# A nanobody against a Clostridium ASCH domain-containing protein

The starting design is a nanobody (VHH) modelled against an ASCH domain-containing protein from Clostridium, using its framework as well as its three CDR loops.

Target sequence: MEKPILFNTEMVQAILEGRKTQTRRIIKNKYENADIQWFRNKYGTRLVYMQNDVEEPIKNPDGTTSHKLRAMEEIKEPYEIGDILYVRETWMIQSMKNFDKKVKFLYKAEPNKELNEVSLTSERYEDLIKYFCKNGWQPSLFMPKTAARIFLKVVGVRAEKLQALDYEEAIREGIKAGYDGWTSVFKDLWDSTVNKKDIDMYGWNSNPWVWVIEFEKIEKC

Starting nanobody: QVQLQESGGGSVQAGGSLTLSCAASGYTEGIIAMGWFRQAPGKENEGVAAILLETDEETYADSVKGRFTISRDNAKDTVYLRMNSLKPEDTAIYYCASERESPSRNGEIIYWGQGTQVTVSS

Computed backbone of the complex, before any changes:
């Protein structure tokens, strides 16, 4: 039911400040010889991988050419409207109470804020001692779900080319920029999150396909 | 009841490359993330890289960013860690980890592999 989502510290801060309400996630092309495109038929419009025929064309006796079948595969969105997301962020263990199996956590986005103390199963508590109990900030991955403090409700999901983003949406992505020069600010942010080996395929300049996830922060009682 | 089988460890000279793999088997429905941790002799365990299976979002420790790449195959139960530009400091036992949402109300379950040794000589 509840799904994890990762944000770096700066983006968590933007969410906490109410500035960030959108996030864009790369739609990776699974196939070297396929295009990502809209496909429309009588059942509606959907985003697909359209893989071209990779075999040599067959030359027919009448001089025409036949191609083998094109492969088509629907691209599923990563989240659905109504999904509840729990944010995983840079974290650390502040203290542990072995008798009660309780742990207090720190969050890099608000290191001075009052801390959650949570009760854990003995098994999870022992995992924290063995694998995560160190001095210093841990990456967001494998942050315990019970330590999650920020919850988001998905209110919109769509696919678009990255450069369809406008100024208003760039602000909702969490950048701090004026109307003049915002594109350069967003480009730098986007490219910094893309591995160097992938920049030609998924960097800003390549204008990749992205899922746009719209969300609102909710209070979880 | 997820079993993790690592492979691909070994010895290389500094500047070399290795690719680790981790295959998950057993009750693999509901796995939400897979990744790699490492422990050097006399050091604390540290997270290296991981991938969210539903979104393919990747995360890396600062010490390996730009040198290591996590990926998975289309069968979805195997992840790889391609390690380039290896340094003696990367010498460690590398553990595969898999996270599944627990059906119980009190958290998540992390499954650990047995570990595979990576040794980088200067």
């Amino acid at each position: 039911m509840e799904k994890p989502i990762l944000f770096n510290t700066e983006m968590v801060q933007a969410i906490l400040e109410g500035r960030k309400t959108q996030t864009r996630r790369i739609i990776k092309n699974k196939y070297e010889n396929a295009d990502i495109q809209w496909f429309r038929n009588k059942y509606g419009t959907r985003l697909v991988y359209m893989q071209n025929d990779v075999e040599e064309p067959i030359k027919n006796p009448d001089g025409t050419t036949s191609h083998k079948l094109r492969a088509m595969e629907e691209i599923k969105e990563p989240y659905e409207i109504g999904d509840i997301l729990y944010v995983r962020e840079t974290w650390m263990i502040q203290s542990m109470k072995n008798f009660d199996k309780k742990v207090k956590f720190l969050y890099k986005a608000e290191p001075n804020k009052e801390l959650n103390e949570v009760s854990l199963t003995s098994e999870r508590y022992e995992d924290l001692i063995k694998y995560f109990c160190k001095n210093g900030w841990q990456p967001s991955l494998f942050m315990p779900k019970t330590a999650a403090r920020i919850f988001l409700k998905v209110v919109g999901v769509r696919a678009e080319k990255l450069q369809a983003l406008d100024y208003e949406e760039a602000i909702r992505e969490g950048i701090k920029a004026g109307y003049d020069g915002w594109t350069s600010v967003f480009k730098d942010l986007w490219d910094s999150t893309v591995n160097k080996k992938d920049i030609d395929m998924y960097g800003w300049n390549s204008n990749p396909w992205v899922w746009v996830i719209e969300f609102e922060k909710i209070e979880k009682c | 009841q997820v079993q993790l089988q690592e492979s691909g460890g070994g010895s290389v000279q500094a500047g070399g490359s290795l690719t680790l793999s981790c295959a998950a088997s057993g009750y693999t429905e509901g796995i939400i993330a897979m990744g790699w941790f490492r422990q050097a002799p006399g050091k604390e365990n540290e997270g290296v890289a991981a991938i969210l299976l539903e979104t393919d979002e990747e995360t890396y420790a600062d010490s390996v960013k730009g040198r290591f790449t996590i990926s998975r195959d289309n069968a979805k139960d195997t992840v790889y860690l391609r390690m380039n530009s290896l340094k003696p400091e990367d010498t460690a036992i590398y553990y595969c980890a898999s996270e599944r949402e627990s059906p119980s109300r009190n958290g998540e379950i992390i499954y650990w592999g047995q570990g595979t040794q990576v040794t980088v000589s200067s």

Numbering is sequential along each chain and follows no antibody scheme. The nanobody's Ala33, Phe37, Ala50 and Trp112 rest on a hydrophobic patch formed by the target's Tyr131, Phe132, Leu141 and Phe142. Around it, glutamates in CDR2 and CDR3 pair with target lysines and arginines.

All structures and effects on binding here are computational judgments from predicted models, not measurements. Each mutant is built from, and compared with, the best design so far, called the working design.

## CDR2 and CDR1

Problem: What happens when CDR2's leucine 52 is changed to phenylalanine?

Solution: The predicted effect is negative. Leu52 lies against the target's Leu6, and a rigid ring may fit that space poorly. The mutant cannot be placed reliably, so its contacts are unknown. Leucine stays.

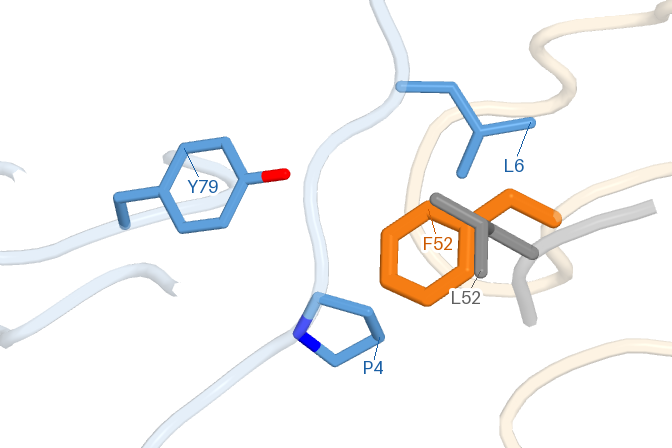
Leucine 52 to phenylalanine near the target's Pro4, Leu6 and Tyr79, with the old side chain gray, the new one orange and target residues blue. Only one of the repeated predictions is pictured each time, with dashes for its possible hydrogen bonds; some don't hold up in repeat predictions, and the text doesn't count them.

Problem: What follows from changing glutamate 57 to leucine and threonine 59 to serine, both in CDR2?

Solution: The pair has a negative predicted effect and is dropped. Glu57 touches the target's Leu6 and forms a salt bridge with Arg25, while Thr59 meets its Leu141. Losing either the charge or threonine's methyl group could matter, but no dependable pose emerges to examine.

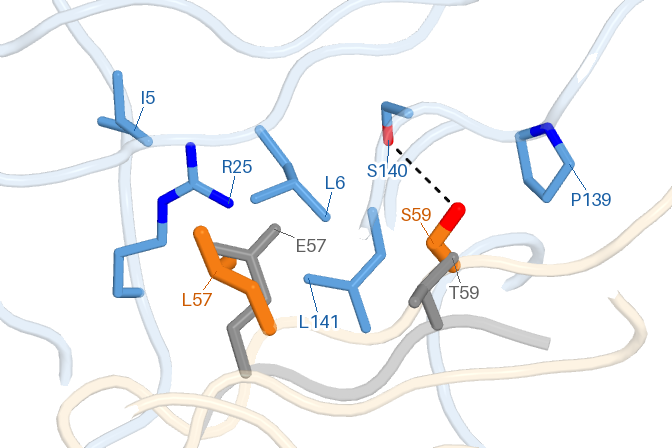
Glutamate 57 to leucine and threonine 59 to serine, with the target's Leu6, Arg25 and Leu141.

Problem: How does glycine 35 to asparagine, in CDR1, fare?

Solution: Its predicted effect is negative. Gly35 only grazes the target's Phe142. The mutant's placement is uncertain, but a polar amide may be crowded beside that ring. Glycine is retained.

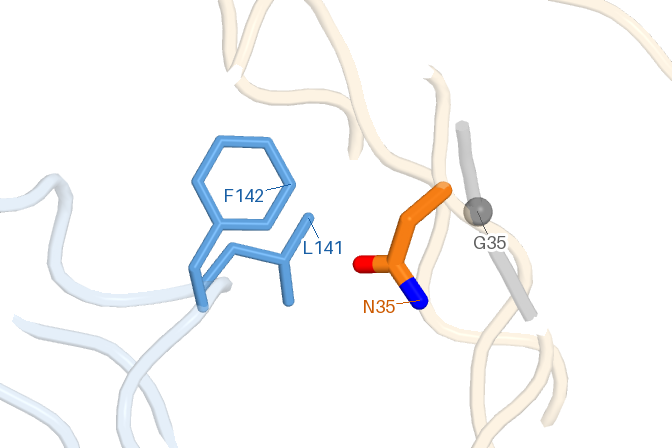
Glycine 35 to asparagine beside the target's Leu141 and Phe142.

Problem: What does leucine 52 to tryptophan do in CDR2?

Solution: The predicted effect is negative, again without a trustworthy pose. Both aromatic replacements fall short, suggesting that the space by the target's Leu6 suits a smaller aliphatic side chain. The working design is unchanged.

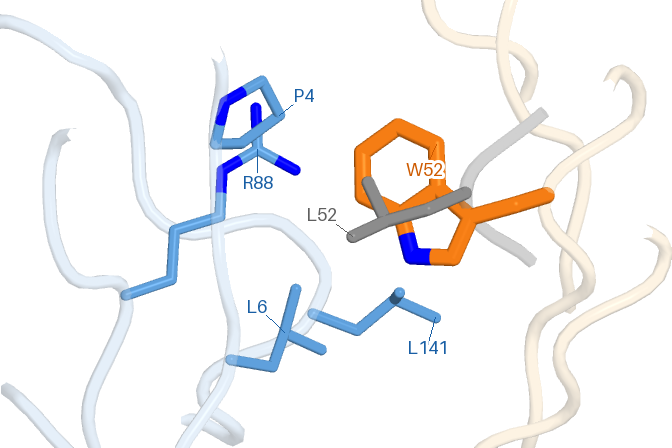
Leucine 52 to tryptophan among the target's Pro4, Leu6, Arg88 and Leu141.

Problem: What comes of alanine 33 to phenylalanine in CDR1?

Solution: The predicted effect is strongly positive, and this becomes the working design. Ala33 reaches only the target's Leu141, whereas Phe33 also reaches Phe142, probably burying more of the hydrophobic patch. The binder's Ala50 gains contact with Phe142 as Glu99 and Ile110 lose it. Its Asn45 gains a hydrogen bond to the target's Lys130 backbone, and Glu57 leaves the target's Leu6.

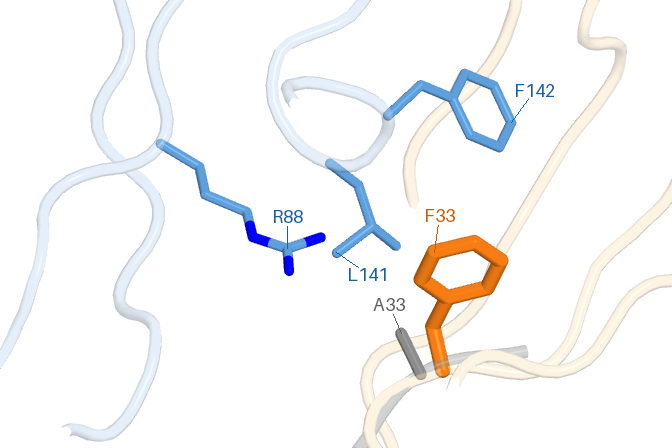
Alanine 33 to phenylalanine, with the target's Arg88, Leu141 and Phe142.

## CDR3 and the CDR2 turn

Problem: What is the result of shortening CDR3's glutamate 99 to aspartate?

Solution: The predicted effect is negative, so glutamate stays. Asp99 keeps the salt bridge with the target's Arg88, but the binder's Glu108 switches from Arg124 to Arg88, and its Asn45 loses the target's Tyr131. The shorter reach seems to disturb the surrounding contacts.

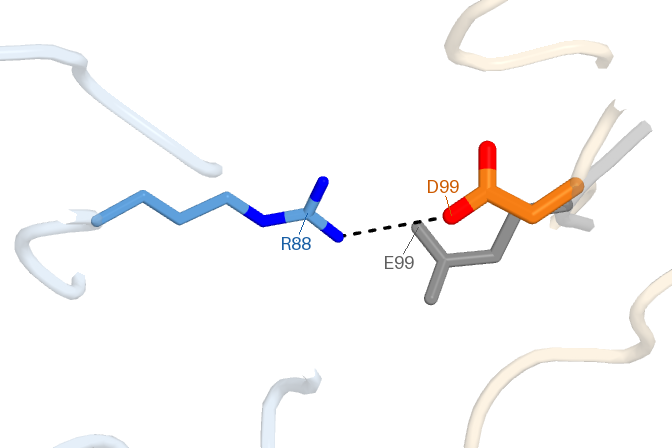
Glutamate 99 to aspartate beside the target's Arg88.

Problem: How do threonine 55 to lysine in CDR2 and asparagine 106 to tyrosine in CDR3 fare together?

Solution: Their predicted effect is strongly negative, and neither is kept. Thr55 rests on the target's Tyr79, while Asn106 has no consistent partner. Lysine may suit this already basic region poorly, but the mutant has no reliable pose, and either mutation could be responsible.

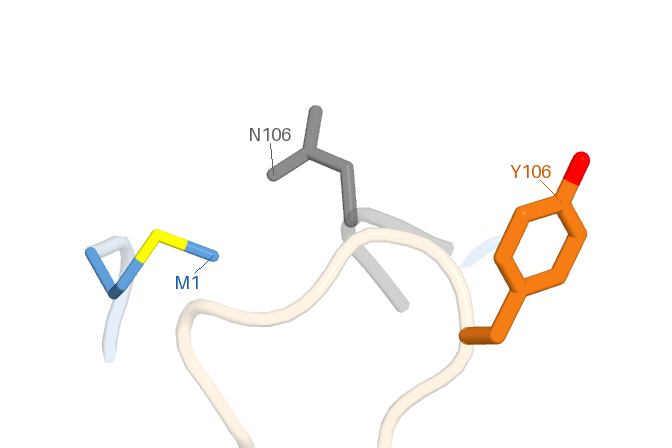
Asparagine 106 to tyrosine near the target's Met1, overlaid on the working design's pose.

Problem: What about glutamate 54 to leucine in CDR2, with glutamate 99 to tryptophan in CDR3?

Solution: This mutant is set aside, with a strongly negative predicted effect. In the working design, Glu54 just brushes the target's Pro78, and Glu99 pairs with its Arg88. Tryptophan cannot form that salt bridge, but both mutations trade charge for hydrophobic surface, and the uncertain pose leaves the cause open.

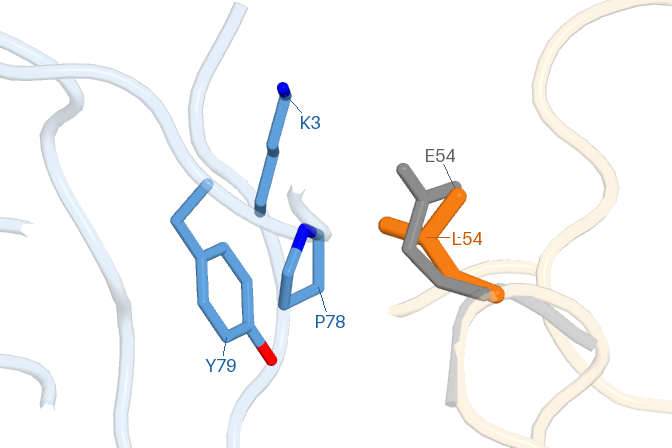
Glutamate 54 to leucine near the target's Lys3, Pro78 and Tyr79, overlaid on the working design's pose.

Problem: What do glycine 107 to threonine and isoleucine 109 to lysine do together in CDR3?

Solution: The predicted effect is positive, and both join the working design. Neither original residue touches the target consistently, nor does Thr107. Lys109, however, lies against the target's Glu123 and forms a salt bridge with it. That pairing is a plausible explanation, though threonine might also steady the loop, and neither mutation is tried alone.

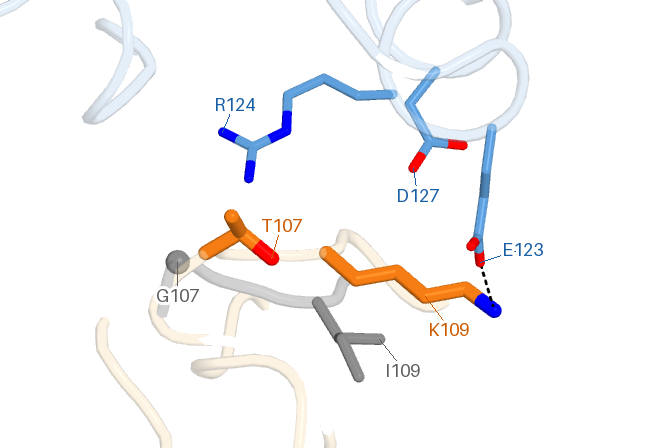
Glycine 107 to threonine and isoleucine 109 to lysine, with the target's Glu123, Arg124 and Asp127.

Problem: What happens when glutamate 99 to aspartate accompanies serine 104 to histidine, also in CDR3?

Solution: The predicted effect is negative, and both are discarded. Neither serine nor histidine at 104 finds a steady partner. Asp99 holds the target's Arg88, which Glu108 again joins. The binder's Phe37 and Asn45 lose the target's Phe132 and Tyr131, respectively, and Asp56 loses a backbone hydrogen bond to its Lys28. This resembles the disturbance from aspartate alone.

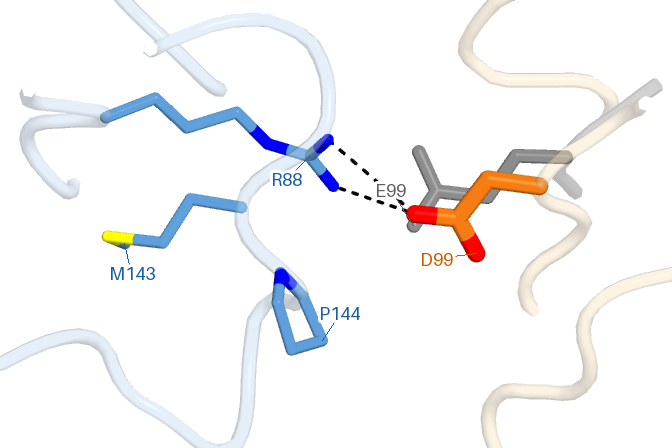
Glutamate 99 to aspartate, with the target's Arg88, Met143 and Pro144.

Problem: How does reversing a CDR3 charge, glutamate 101 to lysine, turn out?

Solution: The predicted effect is positive, giving a new working design. Glu101's salt bridge with the target's Lys145 gives way to a hydrogen bond from Lys101 to the target's Glu2 backbone. In the framework, Asn45 gains a backbone-to-backbone hydrogen bond with the target's Cys133, while Glu44 loses its packing against Lys134. The new bonds may outweigh an exposed salt bridge, which is often worth little in water.

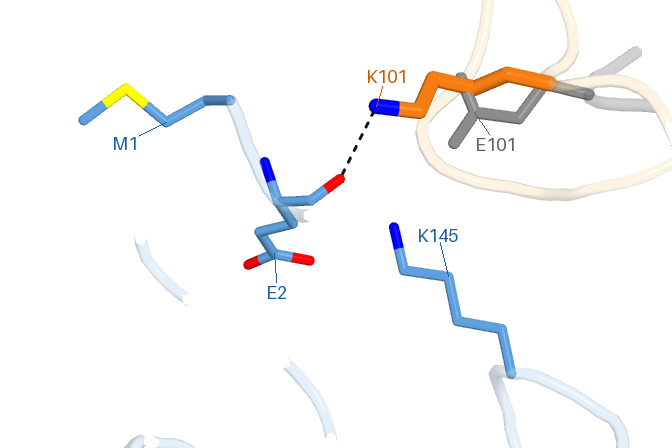
Glutamate 101 to lysine near the target's Met1, Glu2 and Lys145.

## Around the target's Pro78 and Leu141

Problem: What follows from phenylalanine 33 to leucine in CDR1, with glutamate 54 to proline in CDR2?

Solution: A strongly negative predicted effect leaves the working design in place. Leu33 keeps the target's Leu141 but misses Phe142. Glu54 skims the target's Lys3 and Pro78, and proline skims only Pro78. The binder also loses its Asn45 bond to Cys133, Leu52 contact with Leu141 and Glu58 hydrogen bond to Asn195. Reduced hydrophobic coverage or a constrained CDR2 backbone could each contribute.

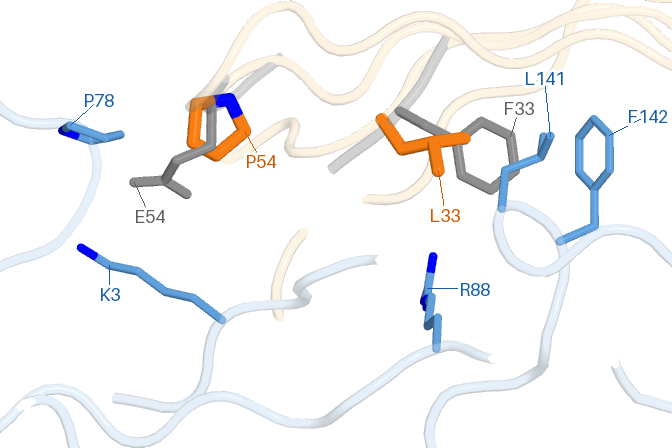
Phenylalanine 33 to leucine and glutamate 54 to proline, with the target's Lys3, Pro78, Leu141 and Phe142.

Problem: What does CDR2's glutamate 54 to aspartate do alone?

Solution: The predicted effect is strongly negative, so Glu54 remains. Both side chains only brush the target's Lys3 and Pro78, so local contacts do not explain this. The binder's Asn45 again loses Cys133, and Leu52 loses Leu141, hinting at a wider shift. Position 54's sensitivity also means the previous outcome cannot be pinned on Leu33.

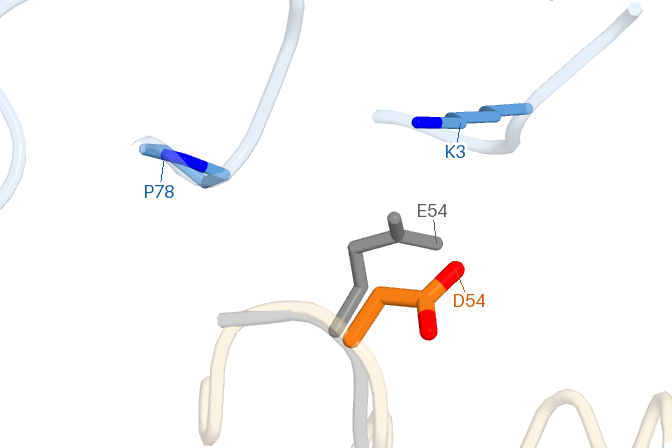
Glutamate 54 to aspartate beside the target's Lys3 and Pro78.

Problem: How does threonine 55 to asparagine fare in CDR2?

Solution: Here the predicted effect is strongly negative, and threonine stays. Thr55 sits against the target's Pro78 and Tyr79, whereas Asn55 merely grazes them and Arg25. The binder's Asn45 bond to Cys133 disappears too. Threonine's compact, methyl-bearing shape probably suits these rings, consistent with the earlier lysine mutant.

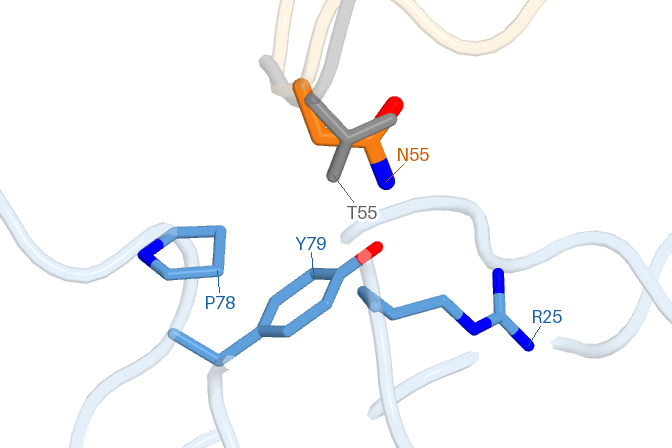
Threonine 55 to asparagine, with the target's Arg25, Pro78 and Tyr79.

## What this target wants

The best design overall carries alanine 33 to phenylalanine, glutamate 101 to lysine, glycine 107 to threonine and isoleucine 109 to lysine. Its predicted interface is confident, and its predicted gain over the start is large.

Final nanobody: QVQLQESGGGSVQAGGSLTLSCAASGYTEGIIFMGWFRQAPGKENEGVAAILLETDEETYADSVKGRFTISRDNAKDTVYLRMNSLKPEDTAIYYCASERKSPSRNTEKIYWGQGTQVTVSS

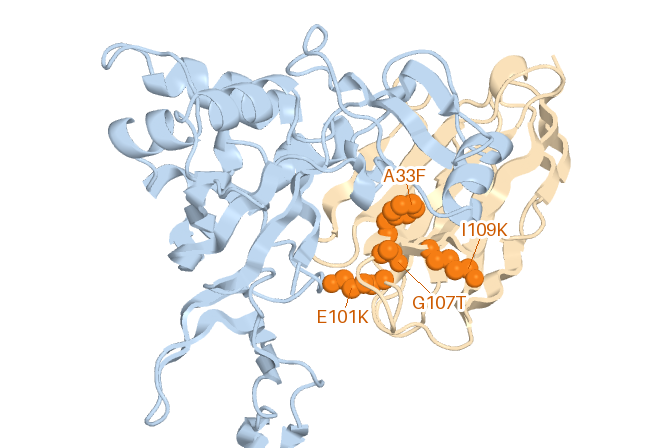
The final complex, with the target pale blue, the binder pale orange and side chains that differ from the start as orange spheres.

The predictions favor hydrophobic coverage of the target's Leu141 and Phe142, with an aromatic ring at binder position 33 and leucine at 52. Framework residues Phe37 and Trp112, never varied here, cover the target's Tyr131 and Phe132, while Asn45 bonds to the nearby backbone.

Around this core, the favored design pairs its Glu57, Glu58, Glu99 and Glu108 with the target's Arg25, Lys28, Arg88 and Arg124, respectively. It places lysine at 109 beside the target's Glu123, and at 101 within reach of the Glu2 backbone.

The predictions also favor keeping Gly35, Glu54 and Thr55. They argue against aromatic bulk at 52, asparagine at 35 or 55, and aspartate at 54 or 99, where preserving the charge is not enough.